A tryptophan, set beside an isoleucine in a loop, was the most distinctive residue of this site on KNR4, the cell wall assembly/cell proliferation coordinating protein from Rubinisphaera brasiliensis. The binder was a nanobody. All structures and binding effects were predicted by computation, and nothing was measured experimentally.

Target sequence: MELLPRINEYWKSEGLELNPPATSAEIDEFATRHGLALPEDFRAFYEYCDGSVGMDEALNEFWPLSEIDTVPAKLSDFCGIPDYSAISRHLPDARNYFVFADHSIWACVYAIRLTQDGNAGNPVIVINNGRSYDTVADSFTGFWNKYLAMSGEIFL

Starting nanobody: QVQLQESGGGLVQAGSSLRLACAATGSTSNIEARGWYRQAPGKQRGMVAIISRKGRSNYADSVKGRFTISRDNAKNTVYLQMNSLKPEDTATYYCHAGVRRGPYSPGNYDHYWGQGTQVTVSS

This is the structural model for those sequences.
Amino acid sequence: MELLPRINEYWKSEGLELNPPATSAEIDEFATRHGLALPEDFRAFYEYCDGSVGMDEALNEFWPLSEIDTVPAKLSDFCGIPDYSAISRHLPDARNYFVFADHSIWACVYAIRLTQDGNAGNPVIVINNGRSYDTVADSFTGFWNKYLAMSGEIFL
Amino acid sequence: QVQLQESGGGLVQAGSSLRLACAATGSTSNIEARGWYRQAPGKQRGMVAIISRKGRSNYADSVKGRFTISRDNAKNTVYLQMNSLKPEDTATYYCHAGVRRGPYSPGNYDHYWGQGTQVTVSS
Repeated sequence: MELLPRINEYWKSEGLELNPPATSAEIDEFATRHGLALPEDFRAFYEYCDGSVGMDEALNEFWPLSEIDTVPAKLSDFCGIPDYSAISRHLPDARNYFVFADHSIWACVYAIRLTQDGNAGNPVIVINNGRSYDTVADSFTGFWNKYLAMSGEIFL
Repeated sequence: QVQLQESGGGLVQAGSSLRLACAATGSTSNIEARGWYRQAPGKQRGMVAIISRKGRSNYADSVKGRFTISRDNAKNTVYLQMNSLKPEDTATYYCHAGVRRGPYSPGNYDHYWGQGTQVTVSS
């Protein structure tokens, strides 16, 4: 079974619904607004669904495109718990990492590297503090494969 | 606006149990999850347990099997049952509520915290 239908089947088993697909215009506007060359797997996901409606049983929530933005934009003013506000000083090229999901209501967040020219890959990282990050996958596809293999329990 | 008040902390011997309670007042209809976090001296505040609107819970590995989060929706109160307490559980325990910003903003939450309640576990 192809990856996107597998995510859908998993989410159905978790009682989690898909947001309706993002339109091509919405995806193009996201790419243009940020000056990005979107990888095909990222675009294909949002063409399939615009994130999740609510949280899965492992407490992950997957954000619609309208809520996705850079690490500085989402985290620099976040003075809650964890305190993410210093993370941009410890993440090289922080403006190229886009937060697309959270676990346990921002106990950690996941971000993917997206760039203007598509070079240097699109790793996915996890951030759970203002000082460090960890790479959890080398691509958006890799993140979703890990997500399904771990039954949503990616949080380290 | 949500206000949270913890209760139930104290000084206990290792192996004992405690039950923390956190009452929520104010605009509680948009709370997506409630939880407990703790902070020991010199450490960052860390997640202990969280329970979602649908009643699903998640726990830090260090407390799995010993702590149970539960809720009473009629009282707008969440509880943390802490069994088999260890000296390393000594911390200030804070209750937490994640409130969705607006009805259509998944992934955007306001975070509300109680003042904290001290739990001290002596050996």

Numbering ran sequentially along each chain, not by an antibody scheme. Each variant was made from, and compared with, the parent sequence, meaning the best design up to that point. All substitutions were in the binder.

## Variant 1: S105->I and P106->S

In CDR3, binder S105 had grazed target E67, while P106 had rested on target P64. The variant was superior by the score and became the parent sequence. The new isoleucine lay against target P64 and E67, and the new serine hydrogen-bonded to the backbone of target S52 while touching target E61 and W63. Either the added nonpolar surface or the hydrogen bond, which proline could not donate, may have helped.

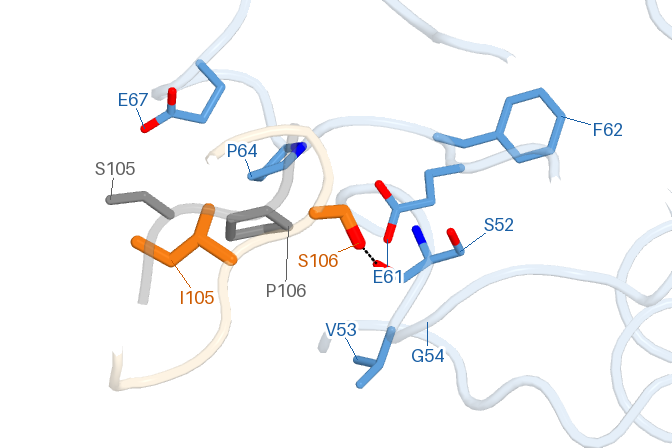
S105->I and P106->S near target S52, E61, P64 and E67, with old side chains gray, new ones orange and target residues blue. These views use one predicted model apiece and draw its polar contacts as dashes; the discussion ignores those that don't recur across predictions.

## Variant 2: R56->L and G98->L

R56 in CDR2 had formed a salt bridge with target E57, and G98 in CDR3 had only brushed target I105. This was a far poorer predicted binder, with no reliable placement on the target. The lost charge or crowding at position 98 could have been responsible.

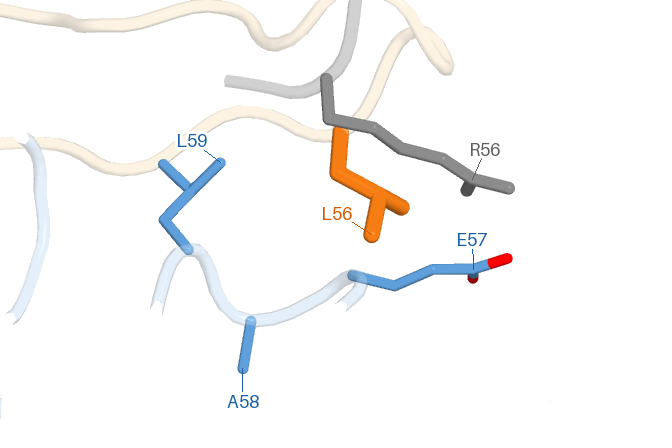
R56->L beside target E57, A58 and L59.

## Variant 3: I50->G and Y104->E

I50 in CDR2 had leaned on target S104. Binder Y104, in CDR3, had covered target V53 and G54 and hydrogen-bonded to target E61. The variant was far inferior by the score, and its binding geometry was uncertain. Glycine presumably left a gap, while glutamate may have been repelled by target E61.

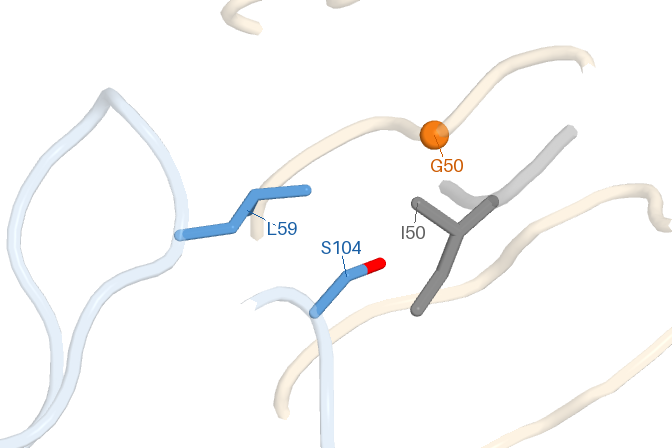
I50->G beside target L59 and S104.

## Variant 4: G98->K and Y104->W

Binder G98 had sat at the edge of target I105, and the Y104 hydroxyl had bonded to target E61. A much weaker binder was expected from this pair. No dependable complex emerged, but lysine may have lacked room, and tryptophan could not supply a hydroxyl.

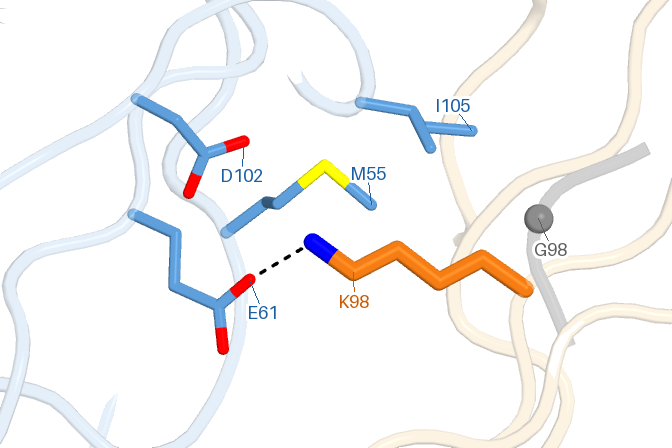
G98->K among target M55, E61, D102 and I105.

## Variant 5: S52->M and S106->R

Binder S52, in CDR2, had lightly touched target L59, while S106 had bonded to the backbone of target S52 and nestled against target E61 and W63. By the score, the result was far inferior. It could not be positioned with confidence, possibly because long side chains did not fit where serines had.

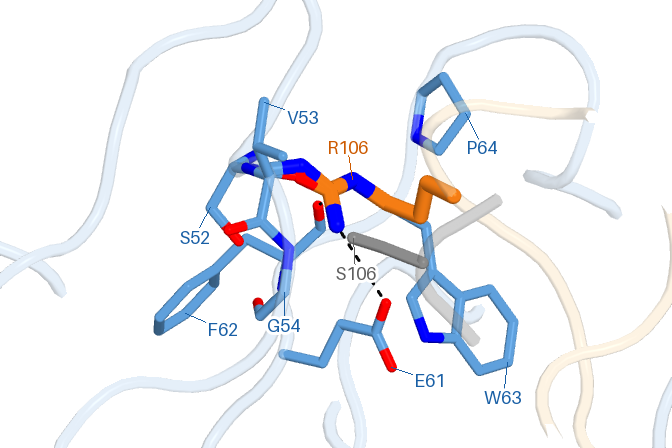
S106->R near target S52, E61 and W63.

## Variant 6: G107->S and H111->L

In CDR3, the G107 backbone had hydrogen-bonded to target E61 and W106, and H111 had lain against target F78, I105 and W106. The variant was a poorer predicted binder. The nanobody shifted: S107 bonded to target W63 in place of the earlier partners, and L111 kept only target I105. Glycine's backbone freedom, a flat ring at 111, or both probably mattered.

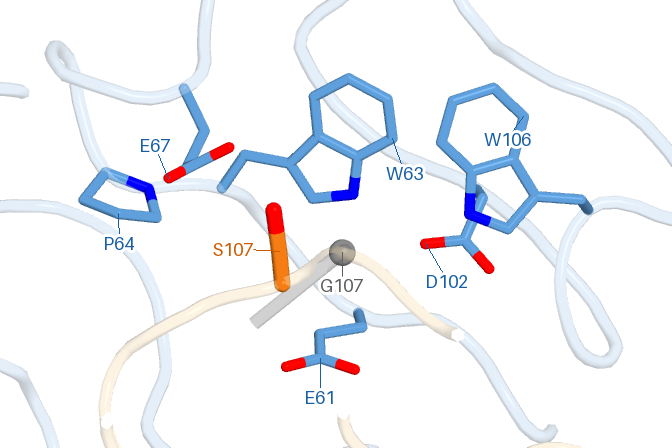
G107->S near target E61, W63 and W106.

## Variant 7: N58->P and G107->Q

N58 in CDR2 had touched target L59 and hydrogen-bonded to target H103, while G107 had tied the CDR3 backbone to target E61 and W106. This design was expected to be a far weaker binder and yielded no trustworthy arrangement. Proline removed a hydrogen-bonding amide, and glutamine may have distorted a closely fitted loop.

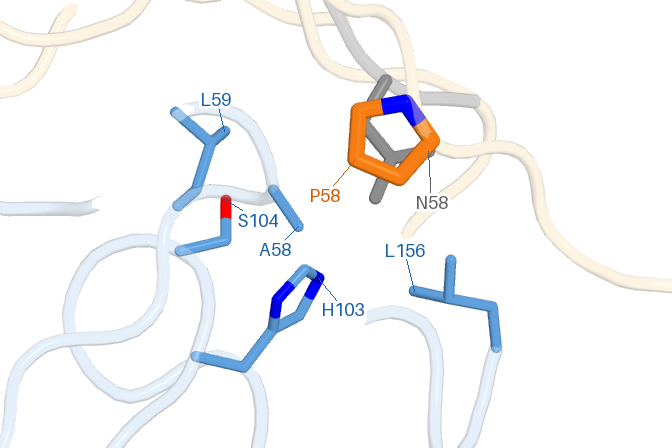
N58->P beside target L59, H103 and S104.

## Variant 8: R34->M and H111->F

R34 in CDR1 had made no lasting target contact, whereas H111 had faced target F78, I105 and W106. The pair gave a better predicted binder, and both substitutions were carried forward. F111 met the same three residues, and its nonpolar ring plausibly suited that hydrophobic patch better than histidine. M34 also lacked a steady contact, though an indirect contribution remained possible.

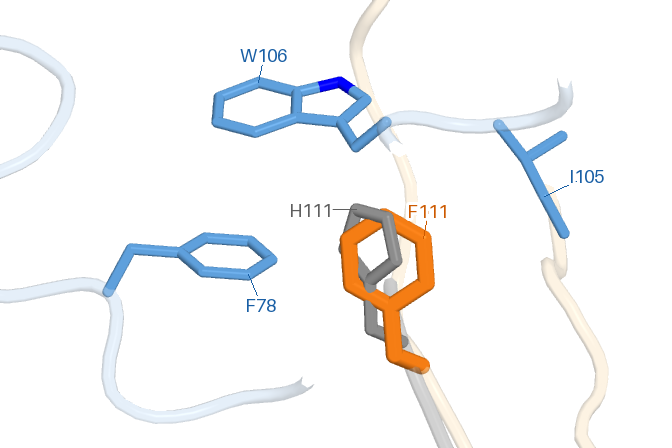
H111->F against target F78, I105 and W106.

## Variant 9: R100->Q and S106->N

R100 in CDR3 had made a salt bridge with target E61, and S106 had bonded to the backbone of target S52. The variant proved inferior by the score. N106 added hydrogen bonds to the backbone of target G54 and F62, but Q100 lost steady contact. The extra bonds apparently did not repay the missing charge pair or the small losses elsewhere.

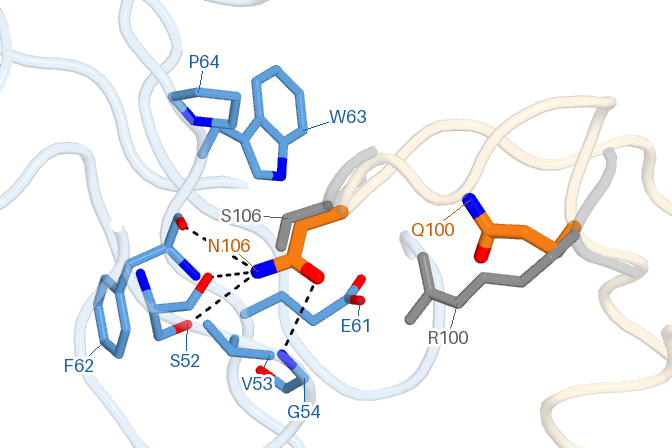
R100->Q and S106->N near target S52, G54, E61 and F62.

## Variant 10: Y104->F and F111->S

Binder Y104 had hydrogen-bonded to target E61 and the target G54 backbone, and F111 had occupied the hydrophobic patch. The outcome was a much poorer predicted binder. F104 merely skimmed target N19, and S111 held no stable contact. Removing either the anchoring hydroxyl or the ring at 111 could have accounted for the decline.

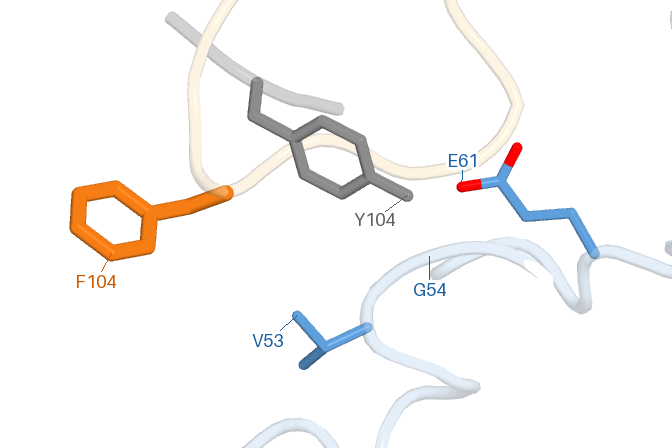
Y104->F beside target V53, G54 and E61.

## Variant 11: E32->P and R56->G

E32 in CDR1 had scarcely reached target M55, and R56 had rested on target E57, by now without a salt bridge. Far superior by the score, this variant became the parent sequence. Neither new residue made more than glancing contact, but binder A33 and S52 settled onto target M55, and binder K54 bonded to the backbone of target G15. Trimming two long, charged side chains, or reshaping their loops, may have let these neighbours approach.

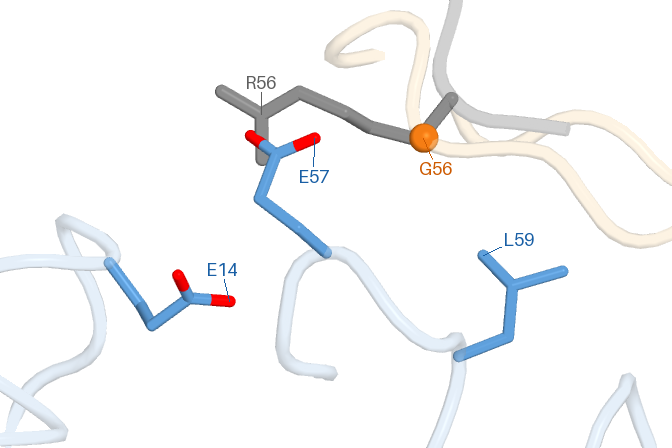
R56->G near target E14, E57 and L59.

## Variant 12: S106->L and N108->D

Binder S106 had held the backbone of target S52, and N108 had just reached target E67. The variant was expected to be a much weaker binder. L106 touched target P64 but lost the hydrogen bond, and D108 put a negative charge near target E67, which was probably repulsive. The bond from binder G107 to target E61 also disappeared.

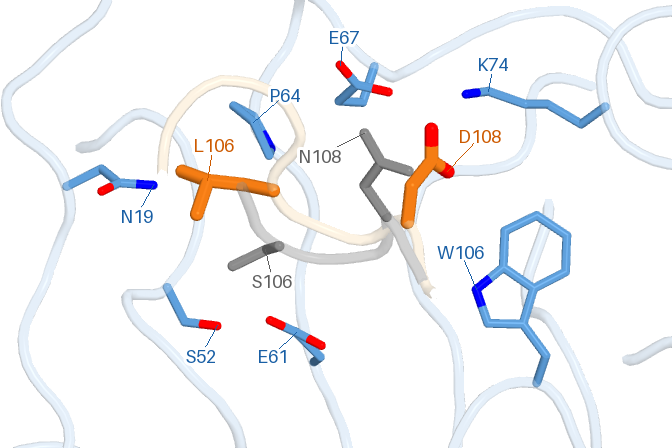
S106->L and N108->D near target S52, E61, P64 and E67.

## Variant 13: A33->V and N58->H

Binder A33 had contacted target M55 and I105. N58 had touched target L59 and H103 and bonded to target S104. These substitutions made a far poorer predicted binder. V33 kept its partners, while H58 lay against target H103 and L156 without the hydrogen bond, and binder I50 lost target I105. Added bulk may have disturbed a snug fit.

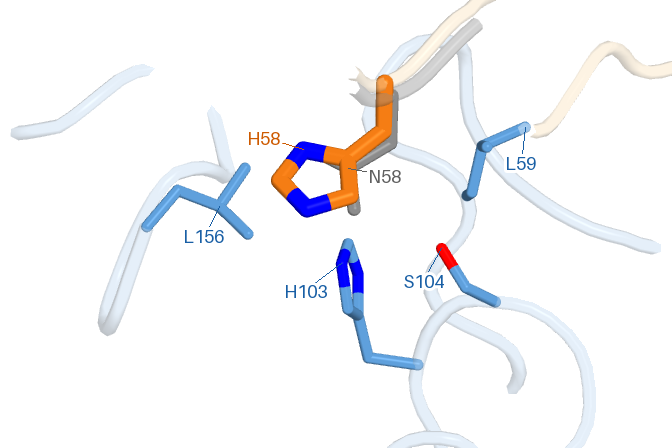
N58->H among target L59, H103, S104 and L156.

## Variant 14: R100->F and G107->K

Both old residues had engaged target E61, R100 through its charge and G107 through its backbone. The variant was far inferior by the score. F100 hardly met target E61, and although K107 formed its own salt bridge there, the backbone bond to that glutamate vanished. Lysine also replaced binder S106 as the partner of target S52, suggesting that its contacts came at its neighbours' expense.

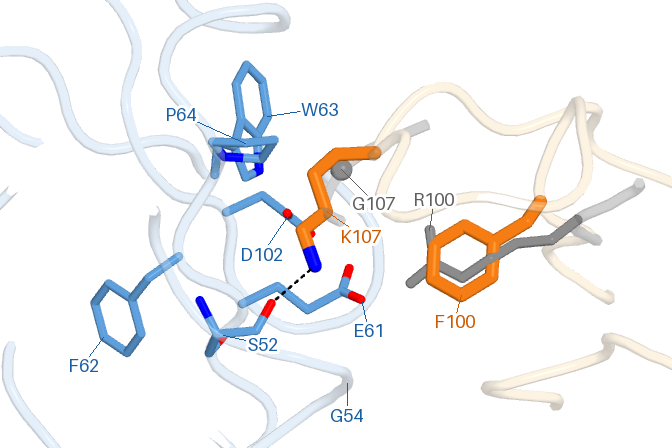
R100->F and G107->K near target S52, E61, W63 and P64.

## Variant 15: A33->F and F111->W

Binder A33 and F111 had both pressed on target I105, with A33 also meeting target M55 and F111 meeting target F78 and W106. A far weaker binder was expected, and no credible complex was obtained. One or both larger side chains probably overfilled the space around target I105.

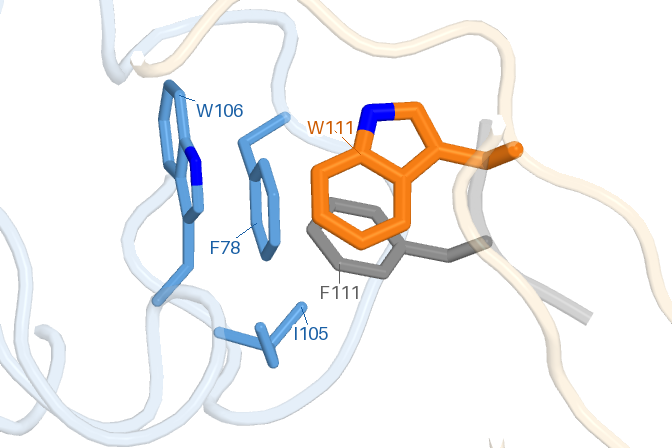
F111->W beside target F78, I105 and W106.

## Variant 16: A97->R and Y104->W

A97 in CDR3 had grazed target I105, while Y104 had bonded to target G54 and E61. By the score this variant was far inferior, and its placement was unresolved. Arginine may have been too large, or tryptophan unable to reproduce tyrosine's bonds. As in variant 4, the accompanying substitution prevented blaming tryptophan alone.

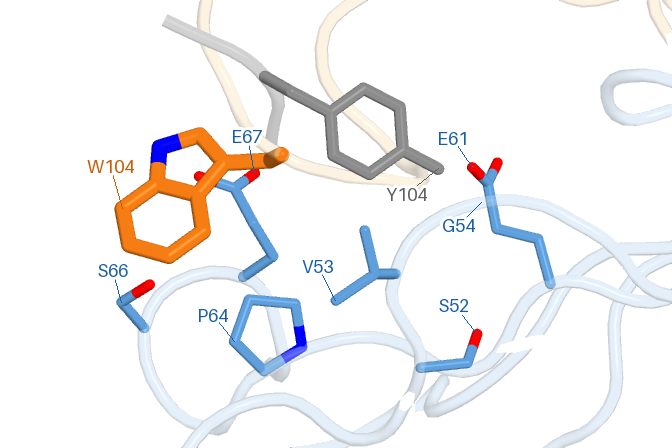
Y104->W, laid onto the parent sequence's pose, near target V53, G54 and E61.

## Variant 17: I50->V and G98->E

Binder I50 had spanned target L59, S104 and I105, and G98 had barely met the last of these. This was a much poorer predicted binder, without a well-defined position on the target. Valine may have weakened the packing. However, nonpolar, positive and negative replacements at 98 had now all accompanied large declines, hinting at a lack of space there.

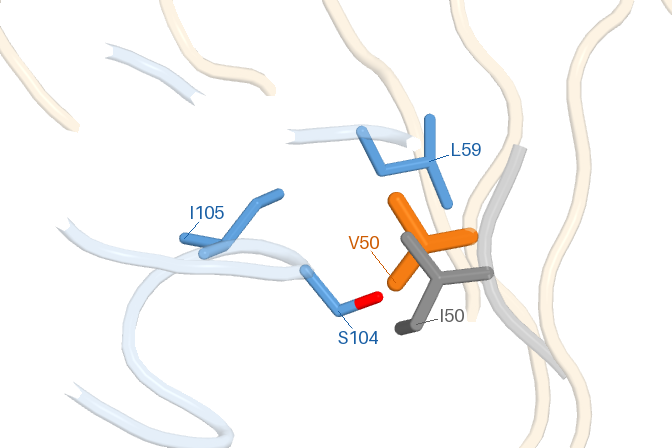
I50->V beside target L59, S104 and I105.

## Variant 18: N108->I and F111->R

Binder N108 had brushed target E67, and F111 had sat against target F78, I105 and W106. The variant was expected to be a weaker binder. I108 made fuller contact with target E67. R111 kept target F78 and I105 and bonded to the backbone of target I81, but lost target W106. Arginine's long chain seemed only a partial substitute for the ring.

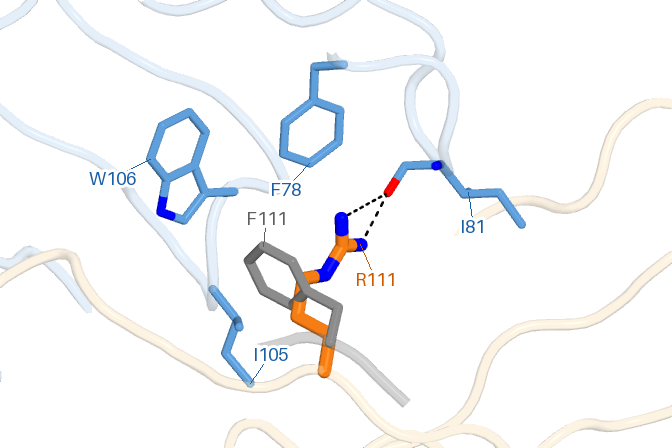
F111->R among target F78, I81, I105 and W106.

## What the predictions favored

Variant 11 was the best design overall and a far better predicted binder than the start. It carried E32->P, R34->M, R56->G, S105->I, P106->S and H111->F.

Final nanobody: QVQLQESGGGLVQAGSSLRLACAATGSTSNIPAMGWYRQAPGKQRGMVAIISRKGGSNYADSVKGRFTISRDNAKNTVYLQMNSLKPEDTATYYCHAGVRRGPYISGNYDFYWGQGTQVTVSS

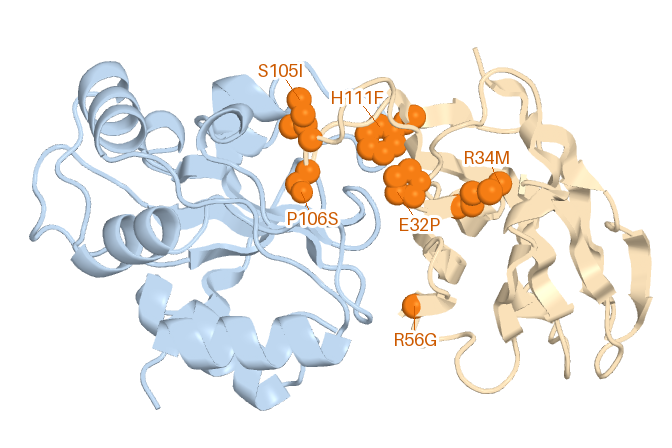
The final complex, with the target pale blue, the binder pale orange and side chains that differed from the start as orange spheres.

In the confidently modelled final interface, binder A33, I50, H96, Y109 and F111 surrounded target I105, with the last two also covering target W106. Framework Y37, R45 and W113 gathered on target I81. The polar centre was target E61, held by binder R100, Y104, Y109 and the G107 backbone.

Because substitutions came in pairs, preferences at single binder positions remained inferences. In CDR3, the predictions favored a positive charge at 100, tyrosine at 104, a nonpolar side chain at 105, a small hydrogen-bond donor at 106 and phenylalanine at 111. Elsewhere they favored isoleucine at 50, asparagine at 58, and proline at 32 together with glycine at 56. They disfavored added bulk at 33 and 97, replacement of glycine at 98 or 107, and acidic side chains facing target E61 or E67.